The site on this target, an SCP2 domain-containing protein from an unclassified Achromatium, poses a mixed chemical problem. Its largely helical surface sets aromatic and aliphatic side chains among charged and polar ones, so a binder has to cover the greasy parts without stranding polar groups away from water. The binder here is a nanobody, with both chains numbered sequentially rather than by an antibody scheme. All structures and outcomes below are computed predictions, not measurements.

Target sequence: MPYTRSCVSHYLTLPMQLLPQEVRYKIAAQILNMIFHKERNQGDLDFLENHQVRIALADANLDVLITLKNRQIYPITKDETPELTISGTIYDYLLLIAGREDPDTLFFQRRLSMQGDTGLGVHLKNFLAAIDYTTLPLGNFIQPTVNKGLSFYEWLM

Starting nanobody: QVQLQESGGGLVQAGGSLRLSCAASERISSSYIMGWFRQGPGKEREFAAAIIGSRGTAYYADSVKGRFTISRDNDKNTVYLQMNSLKPDDTAVYYCAAAHFLDFGSGTPDSDWKYWGQGTQVTVSS

The two are predicted to dock like this:
């Protein structure tokens, strides 16, 4: 079953893959703003100010290019080269957001990876390691969806 | 450039214990992964243990889990491998290694670990 999650990720993200890039990027940025609302307002993401970071879902061939301005995450829809790319599978990103796996472990196991600017990469890694994942504002709708997604992927194992 | 020096190897009887030390030439930040590898006679070098991140999370190969403990002392710039319940199969040259997390995923697993010590011999007699 080594390809089952990759096939499922492709089919589950098909509606998103069919949207224009601009729409996908706007949706992704709004989700990120909601998830990291507290951390943005505390200044914990200020190291991203005017920098370009690409977030890639390797098993779904989807990405978003983002920047930070005035503590808000904005999509970059122009053709710009990212200074840093972080990449992982949907399952591993879900484990991270749910607080079920430590980000340092995911990097060590090569389940998350970063490529690009070394300084920016160190800051992003330290940010991810410092988050109290139990306080993320996942809401009544987002948290059950994340938990159901994790249960479904784990059932496929 | 990080230089690593192992010490603490030697001869020990089966069931015994040893503590290996790895001194680093400069301060090891939380962005570095520190680890121990070992190479037995006629075998390929294999991963044994790593200590990662600012939290000091430990990761172990199945063959040593429960018997070995990796730790670090940031004030001394030193990583330790406490080896208990040693078996003759643990006989190997033990290498300290370090990697920056940004090096992971850019090449082969062996190339991810950029810095290596000279190794220290551990011999476990029956």

At the start, nanobody residues Ile33, Phe47, Ala50, Ile52, Tyr59, Phe104 and Trp113 surround target Phe108, while nanobody Phe101 and Leu102 lie against target Met114 and its neighbours. Each mutant is compared with the parent sequence, meaning the best design so far.

The first mutant, S106G, changes a CDR3 serine that has no steady target contact. Predicted binding gets worse. No reliable pose emerges, so contacts cannot explain the loss, though glycine may loosen the loop.

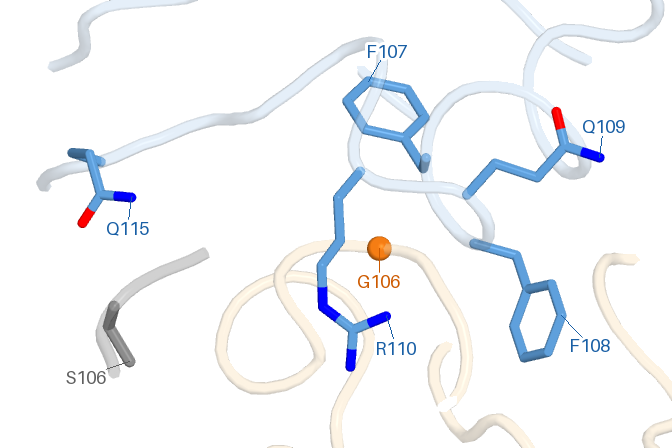
S106G, overlaid on the earlier pose near target Phe108, Gln109 and Arg110, with the old side chain gray, the new one orange and target residues blue. Dashes in these pictures mark polar contacts in a single prediction; some don't hold up in repeat predictions, and the text doesn't count them.

F104L, G105N and S106G change three consecutive CDR3 residues. Phe104 packs on target Phe108 and Arg110, Gly105 grazes that arginine, and Ser106 has no steady partner. For this binder, the combination helps predicted binding, and it becomes the parent sequence. Leu104 stays on target Phe108, Asn105 packs against and hydrogen-bonds to target Arg110, and Gly106 brushes the same stretch, although nanobody Asp112 loses its salt bridge to the arginine. The new amide contact may contribute, but credit cannot be divided. A change that hurts alone, S106G, can evidently belong to a successful set.

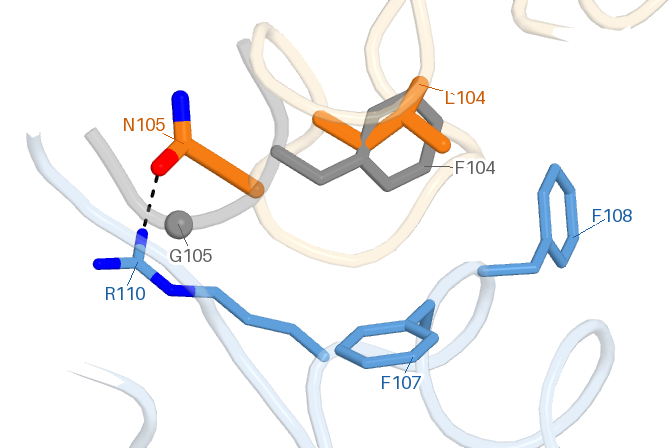
F104L and G105N beside target Phe107, Phe108 and Arg110.

Y59F and G107Y alter CDR2 Tyr59, which rests on target Phe108 and Gln109, and CDR3 Gly107, which lightly touches Phe108. This mutant is predicted to be a far weaker binder than the parent sequence. It has no dependable pose. Either the missing hydroxyl or a ring crowded into the glycine's place could be responsible.

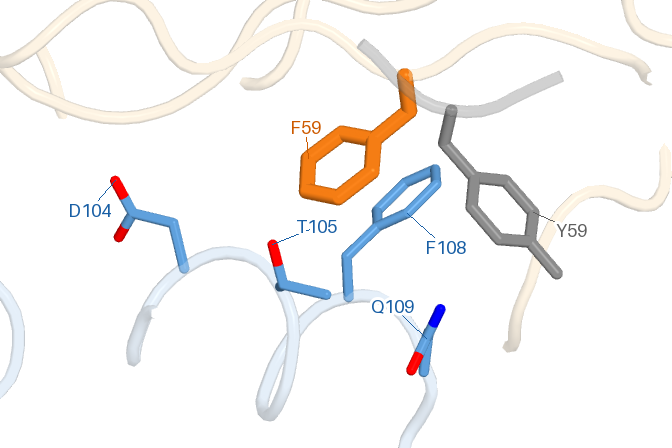
Y59F with target Asp104, Thr105, Phe108 and Gln109.

Y59L and F101V replace two aromatic residues: Tyr59, on target Phe108 and Gln109, and CDR3 Phe101, on target Phe107, Met114, Gly121, Val122 and Lys125. With these changes, predicted affinity falls steeply. The complex cannot be modelled with confidence, plausibly because smaller aliphatic groups leave both patches underfilled.

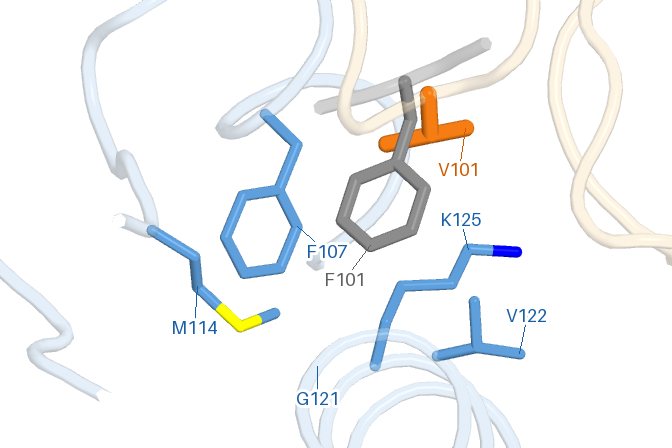
F101V among target Phe107, Met114, Gly121, Val122 and Lys125.

Y59F and F101L revisit the same two residues and their contacts, keeping a ring at 59 and placing leucine at 101. The mutant is expected to bind much worse. Again the pose is uncertain. Even these conservative changes are not tolerated together, though their separate costs are unknown.

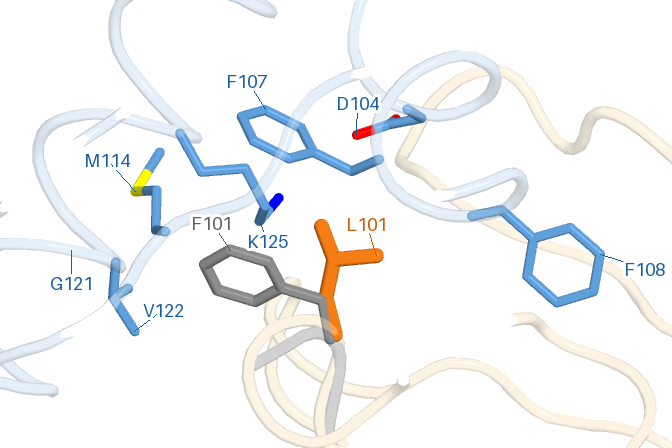
F101L with target Phe107, Met114, Gly121, Val122 and Lys125.

P109R changes a CDR3 proline with no lasting target contact. Against the parent sequence, it wins on predicted binding and is carried forward. Arg109 has no steady partner either, and the gains appear in CDR2: Ile52 packs on target Thr105 and makes a backbone hydrogen bond to target Lys125, while Ser54 hydrogen-bonds to target Asn126. Removing proline's constraint may let the nanobody settle differently, but local contacts do not explain the gain.

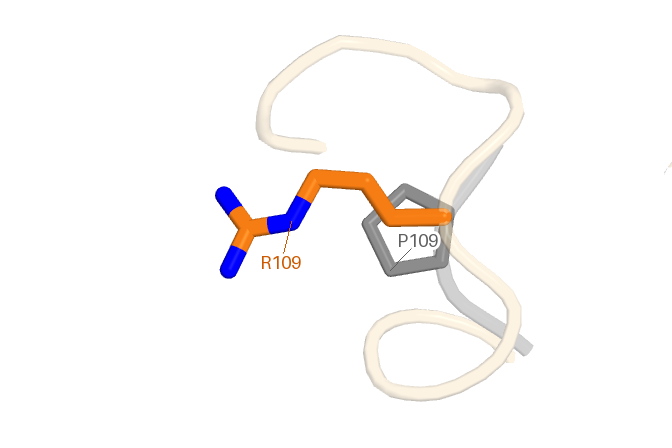
P109R, with no target residue close enough to be drawn.

S54Q lengthens the CDR2 side chain that hydrogen-bonds to target Asn126. Here modelled binding gets worse. Gln54 only skims target Asp104 and Asn126. Nanobody Thr57 gains a hydrogen bond to target Asp102, but Ile52 loses both recent contacts and Arg55 leaves target Ala129. Glutamine is probably too long to bond while the loop sits this close.

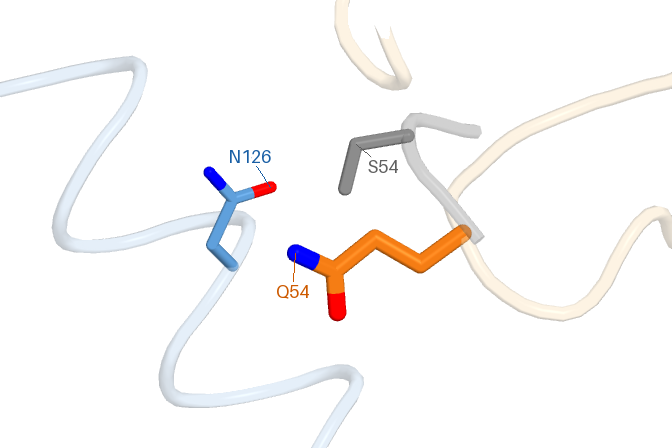
S54Q next to target Asn126.

S31V, G53A and W113A span all three CDRs. Ser31 grazes target Val122, Gly53 grazes target Asp104 and Lys125, and Trp113 packs on target Phe108. Together the changes severely hinder predicted binding. No trustworthy pose results. Removing the large indole beside Phe108 is a plausible cause, although added bulk at 31 or 53 could also matter.

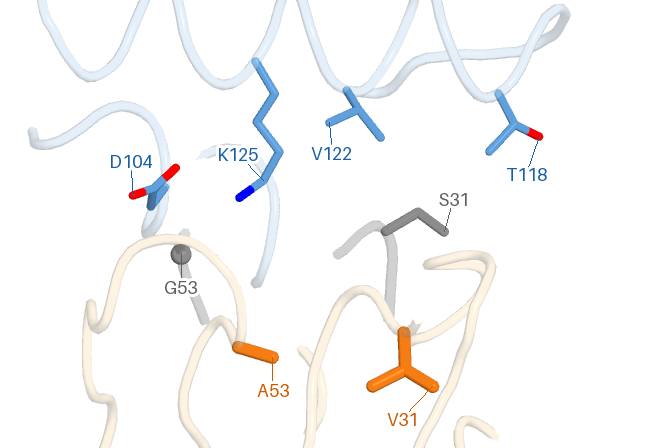
G53A and S31V, overlaid on the earlier pose near target Asp104, Val122 and Lys125.

M34V and L102M change CDR1 Met34, which has no steady target contact, and CDR3 Leu102, which lies on target Met114 and Thr118. This mutant is a stronger predicted binder and becomes the parent sequence. Met102 keeps both contacts and also reaches target Gln115, and neighbouring Phe101 regains packing on Met114. A longer, flexible side chain probably follows this surface better, though Val34, still away from the target, may contribute indirectly.

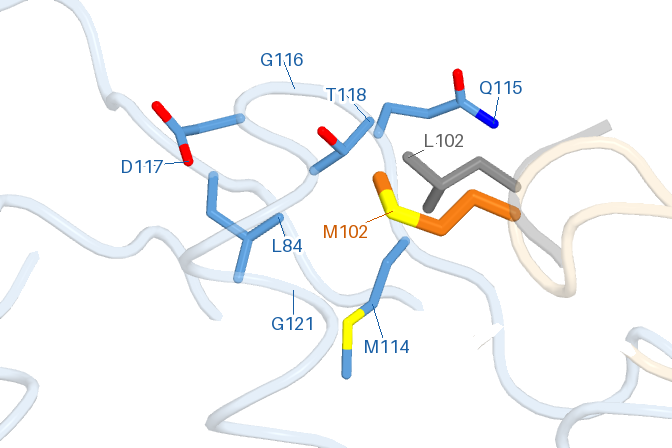
L102M against target Met114, Gln115 and Thr118.

S31Y, A50G and F101Y alter three packing residues: Ser31, now on target Val122; Ala50, on target Phe108; and Phe101, on target Met114, Gly121, Val122 and Lys125. With this set, computed affinity falls sharply. The pose is unreliable, leaving crowding at 31, a gap at 50 and a buried hydroxyl at 101 all as possible causes.

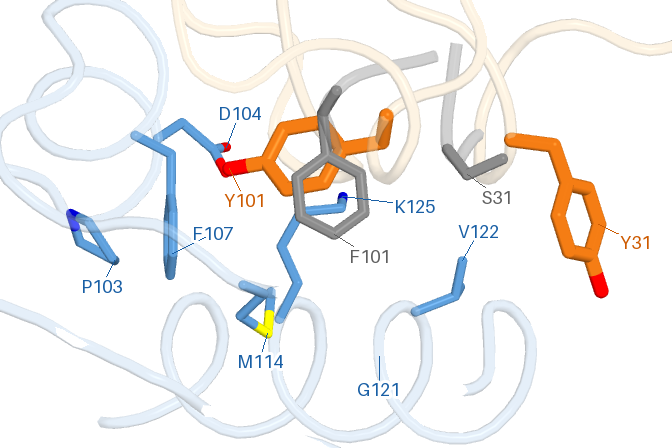
F101Y and S31Y near target Met114, Gly121, Val122 and Lys125.

S31D, G53K and R55I rearrange charge in CDR1 and CDR2. Ser31 packs on target Val122, Gly53 lightly touches target Asp104 and Lys125, and Arg55 brushes target Ala129 and Ala130. The mutant is predicted to bind far worse. Asp31 keeps its packing and adds a salt bridge to target Lys125, Ile55 meets target Asp102, and Lys53 finds no steady partner. Despite some gains elsewhere, nanobody Phe47 and Ala50 come off target Phe108, suggesting that the salt bridge cannot pay for disturbed hydrophobic packing.

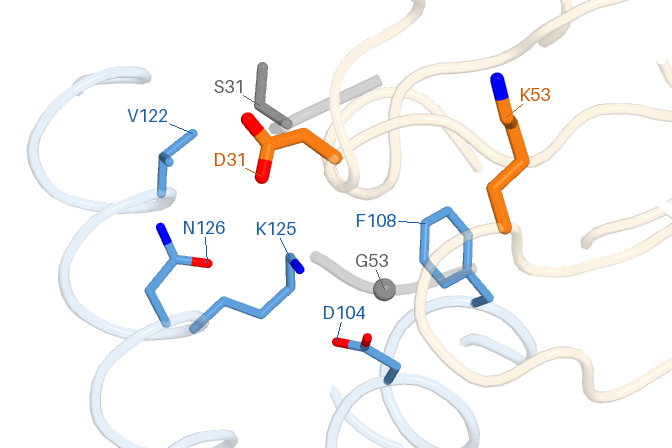
S31D and G53K near target Asp104, Val122 and Lys125.

L104N, G106S and G107V return to CDR3. Leu104 packs on target Phe108 and bonds through backbone to target Arg110, Gly106 skims that stretch, and Gly107 shares a backbone-to-backbone hydrogen bond with Phe108. Against the parent sequence, this mutant loses heavily on predicted binding. Asn104 and Ser106 make no steady contact, Val107 packs on Phe108 without the hydrogen bond, and the CDR2 bonds to target Lys125 and Asn126 disappear. The loop may need both its hydrophobic side chain and the close approach that glycine allows.

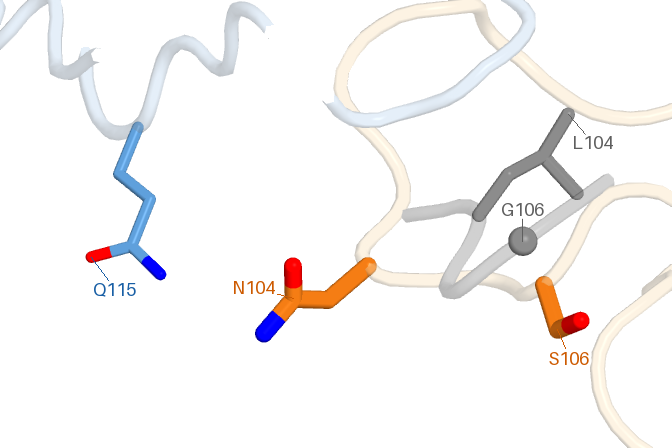
L104N and G106S, with the old binder overlaid on the new pose and target Gln115 drawn.

N105D and G107D put acids in place of Asn105, which hydrogen-bonds to target Arg110, and Gly107, which bonds to the backbone of target Phe108. Modelled binding gets much worse. Asp105 merely grazes the arginine, and Asp107 only brushes target Gln109. Nanobody Arg55 gains a salt bridge to target Asp102, but the CDR2 bonds to Lys125 and Asn126 go. Opposite charge alone does not secure a salt bridge, and the acids may be too costly to strip of water.

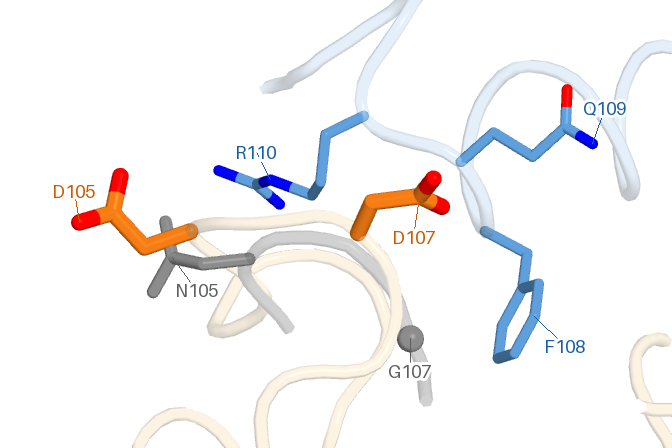
N105D and G107D near target Phe108, Gln109 and Arg110.

S30V and A50L enlarge CDR1 Ser30, which barely reaches target Asn126, and CDR2 Ala50, which packs on target Phe108. For this binder, the pair greatly hinders predicted binding. Val30 remains peripheral. Leu50 still meets Phe108, but framework Phe47 no longer does, and the CDR2 bonds to target Lys125 and Asn126 break. Leucine may overfill the space around the ring.

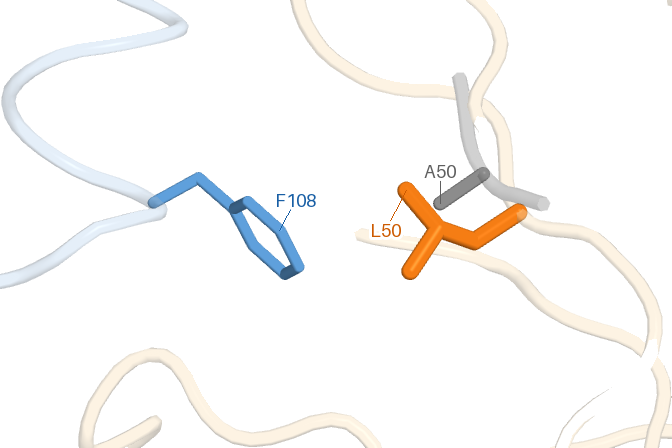
A50L beside target Phe108.

T57N and L104I change CDR2 Thr57, which skims target Asp102, Asp104 and Thr105, and Leu104, which contacts target Phe108 and Arg110. The mutant is predicted to bind about as well as the parent sequence, which stays in place. Ile104 preserves leucine's contacts, and Asn57 hydrogen-bonds to both target aspartates. Those bonds may simply replace bonds to water, or the two changes may offset each other.

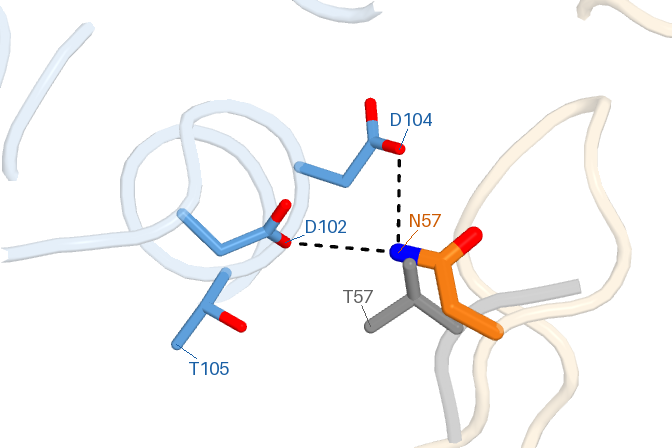
T57N facing target Asp102, Asp104 and Thr105.

F101Y, on its own, adds a hydroxyl to the ring that packs on target Met114, Gly121, Val122 and Lys125. With it, predicted affinity falls a long way. Tyr101 keeps only Val122 and Lys125. Nanobody Asp112 recovers its salt bridge to target Arg110, but Ser31 and Ala50 lose their packing and Ile52 its backbone bond. The pocket apparently has no room or partner for a hydroxyl, which could also account for the earlier loss involving F101Y.

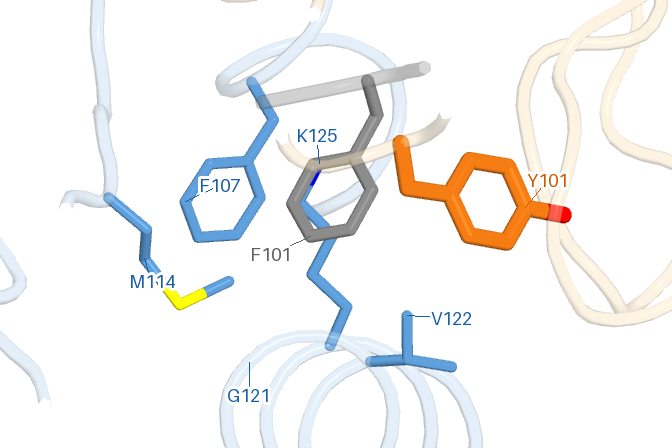
F101Y among target Phe107, Met114, Gly121, Val122 and Lys125.

Y59R, N105Q and G106D change Tyr59, which packs on target Thr105, Phe108 and Gln109 and hydrogen-bonds to the last; Asn105, on target Arg110; and Gly106, which brushes the same region. This mutant is expected to bind much worse. Arg59 retains only Phe108, Gln105 holds Arg110 through a backbone bond without packing, and Asp106 hardly touches it. The CDR2 bonds to target Lys125 and Asn126 are again lost. Longer, flexible polar groups seem to fit less well, though no single change can be blamed.

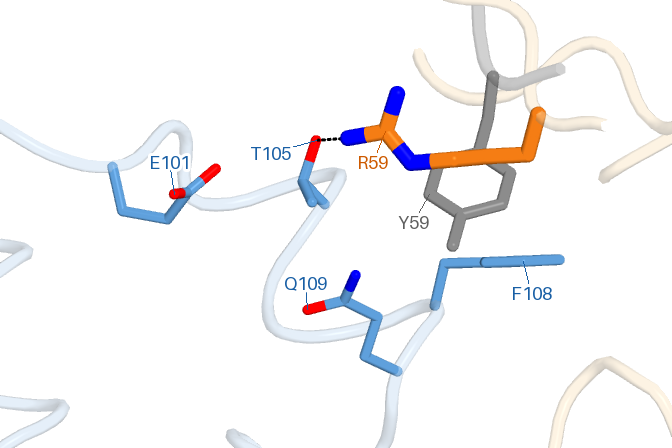
Y59R with target Thr105, Phe108 and Gln109.

The best design overall carries M34V, L102M, F104L, G105N, S106G and P109R. It has a confidently modelled interface and is predicted to bind far better than the starting nanobody.

Final nanobody: QVQLQESGGGLVQAGGSLRLSCAASERISSSYIVGWFRQGPGKEREFAAAIIGSRGTAYYADSVKGRFTISRDNDKNTVYLQMNSLKPDDTAVYYCAAAHFMDLNGGTRDSDWKYWGQGTQVTVSS

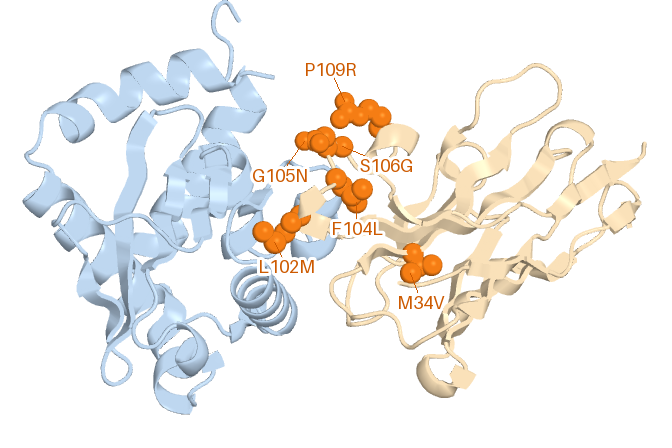
The final complex, with the target pale blue, the binder pale orange and side chains that differ from the start as orange spheres.

The predictions favor a binder that covers two hydrophobic patches. Target Phe108 is enclosed by nanobody Ile33, Phe47, Ile52, Tyr59 and Trp113, with a small alanine at 50 and leucine or isoleucine at 104. The patch around target Met114, Gly121 and Val122 prefers an unsubstituted phenyl ring at nanobody position 101, with methionine beside it at 102.

Around these patches, the models favor precisely placed neutral contacts from the nanobody: a short Ser54 to target Asn126, Asn105 to target Arg110, Tyr59 to target Gln109, and backbone bonds from Ile52 and Gly107. Arginine is preferred to proline at 109 despite making no steady contact. The clearest things to avoid are a hydroxyl at 101 and a longer side chain at 54. Combined changes also caution against bulk at 50 or 107, replacing Tyr59 or Trp113, and acids at 105 to 107. New salt bridges do not rescue predicted binding when the surrounding packing and hydrogen bonds are lost.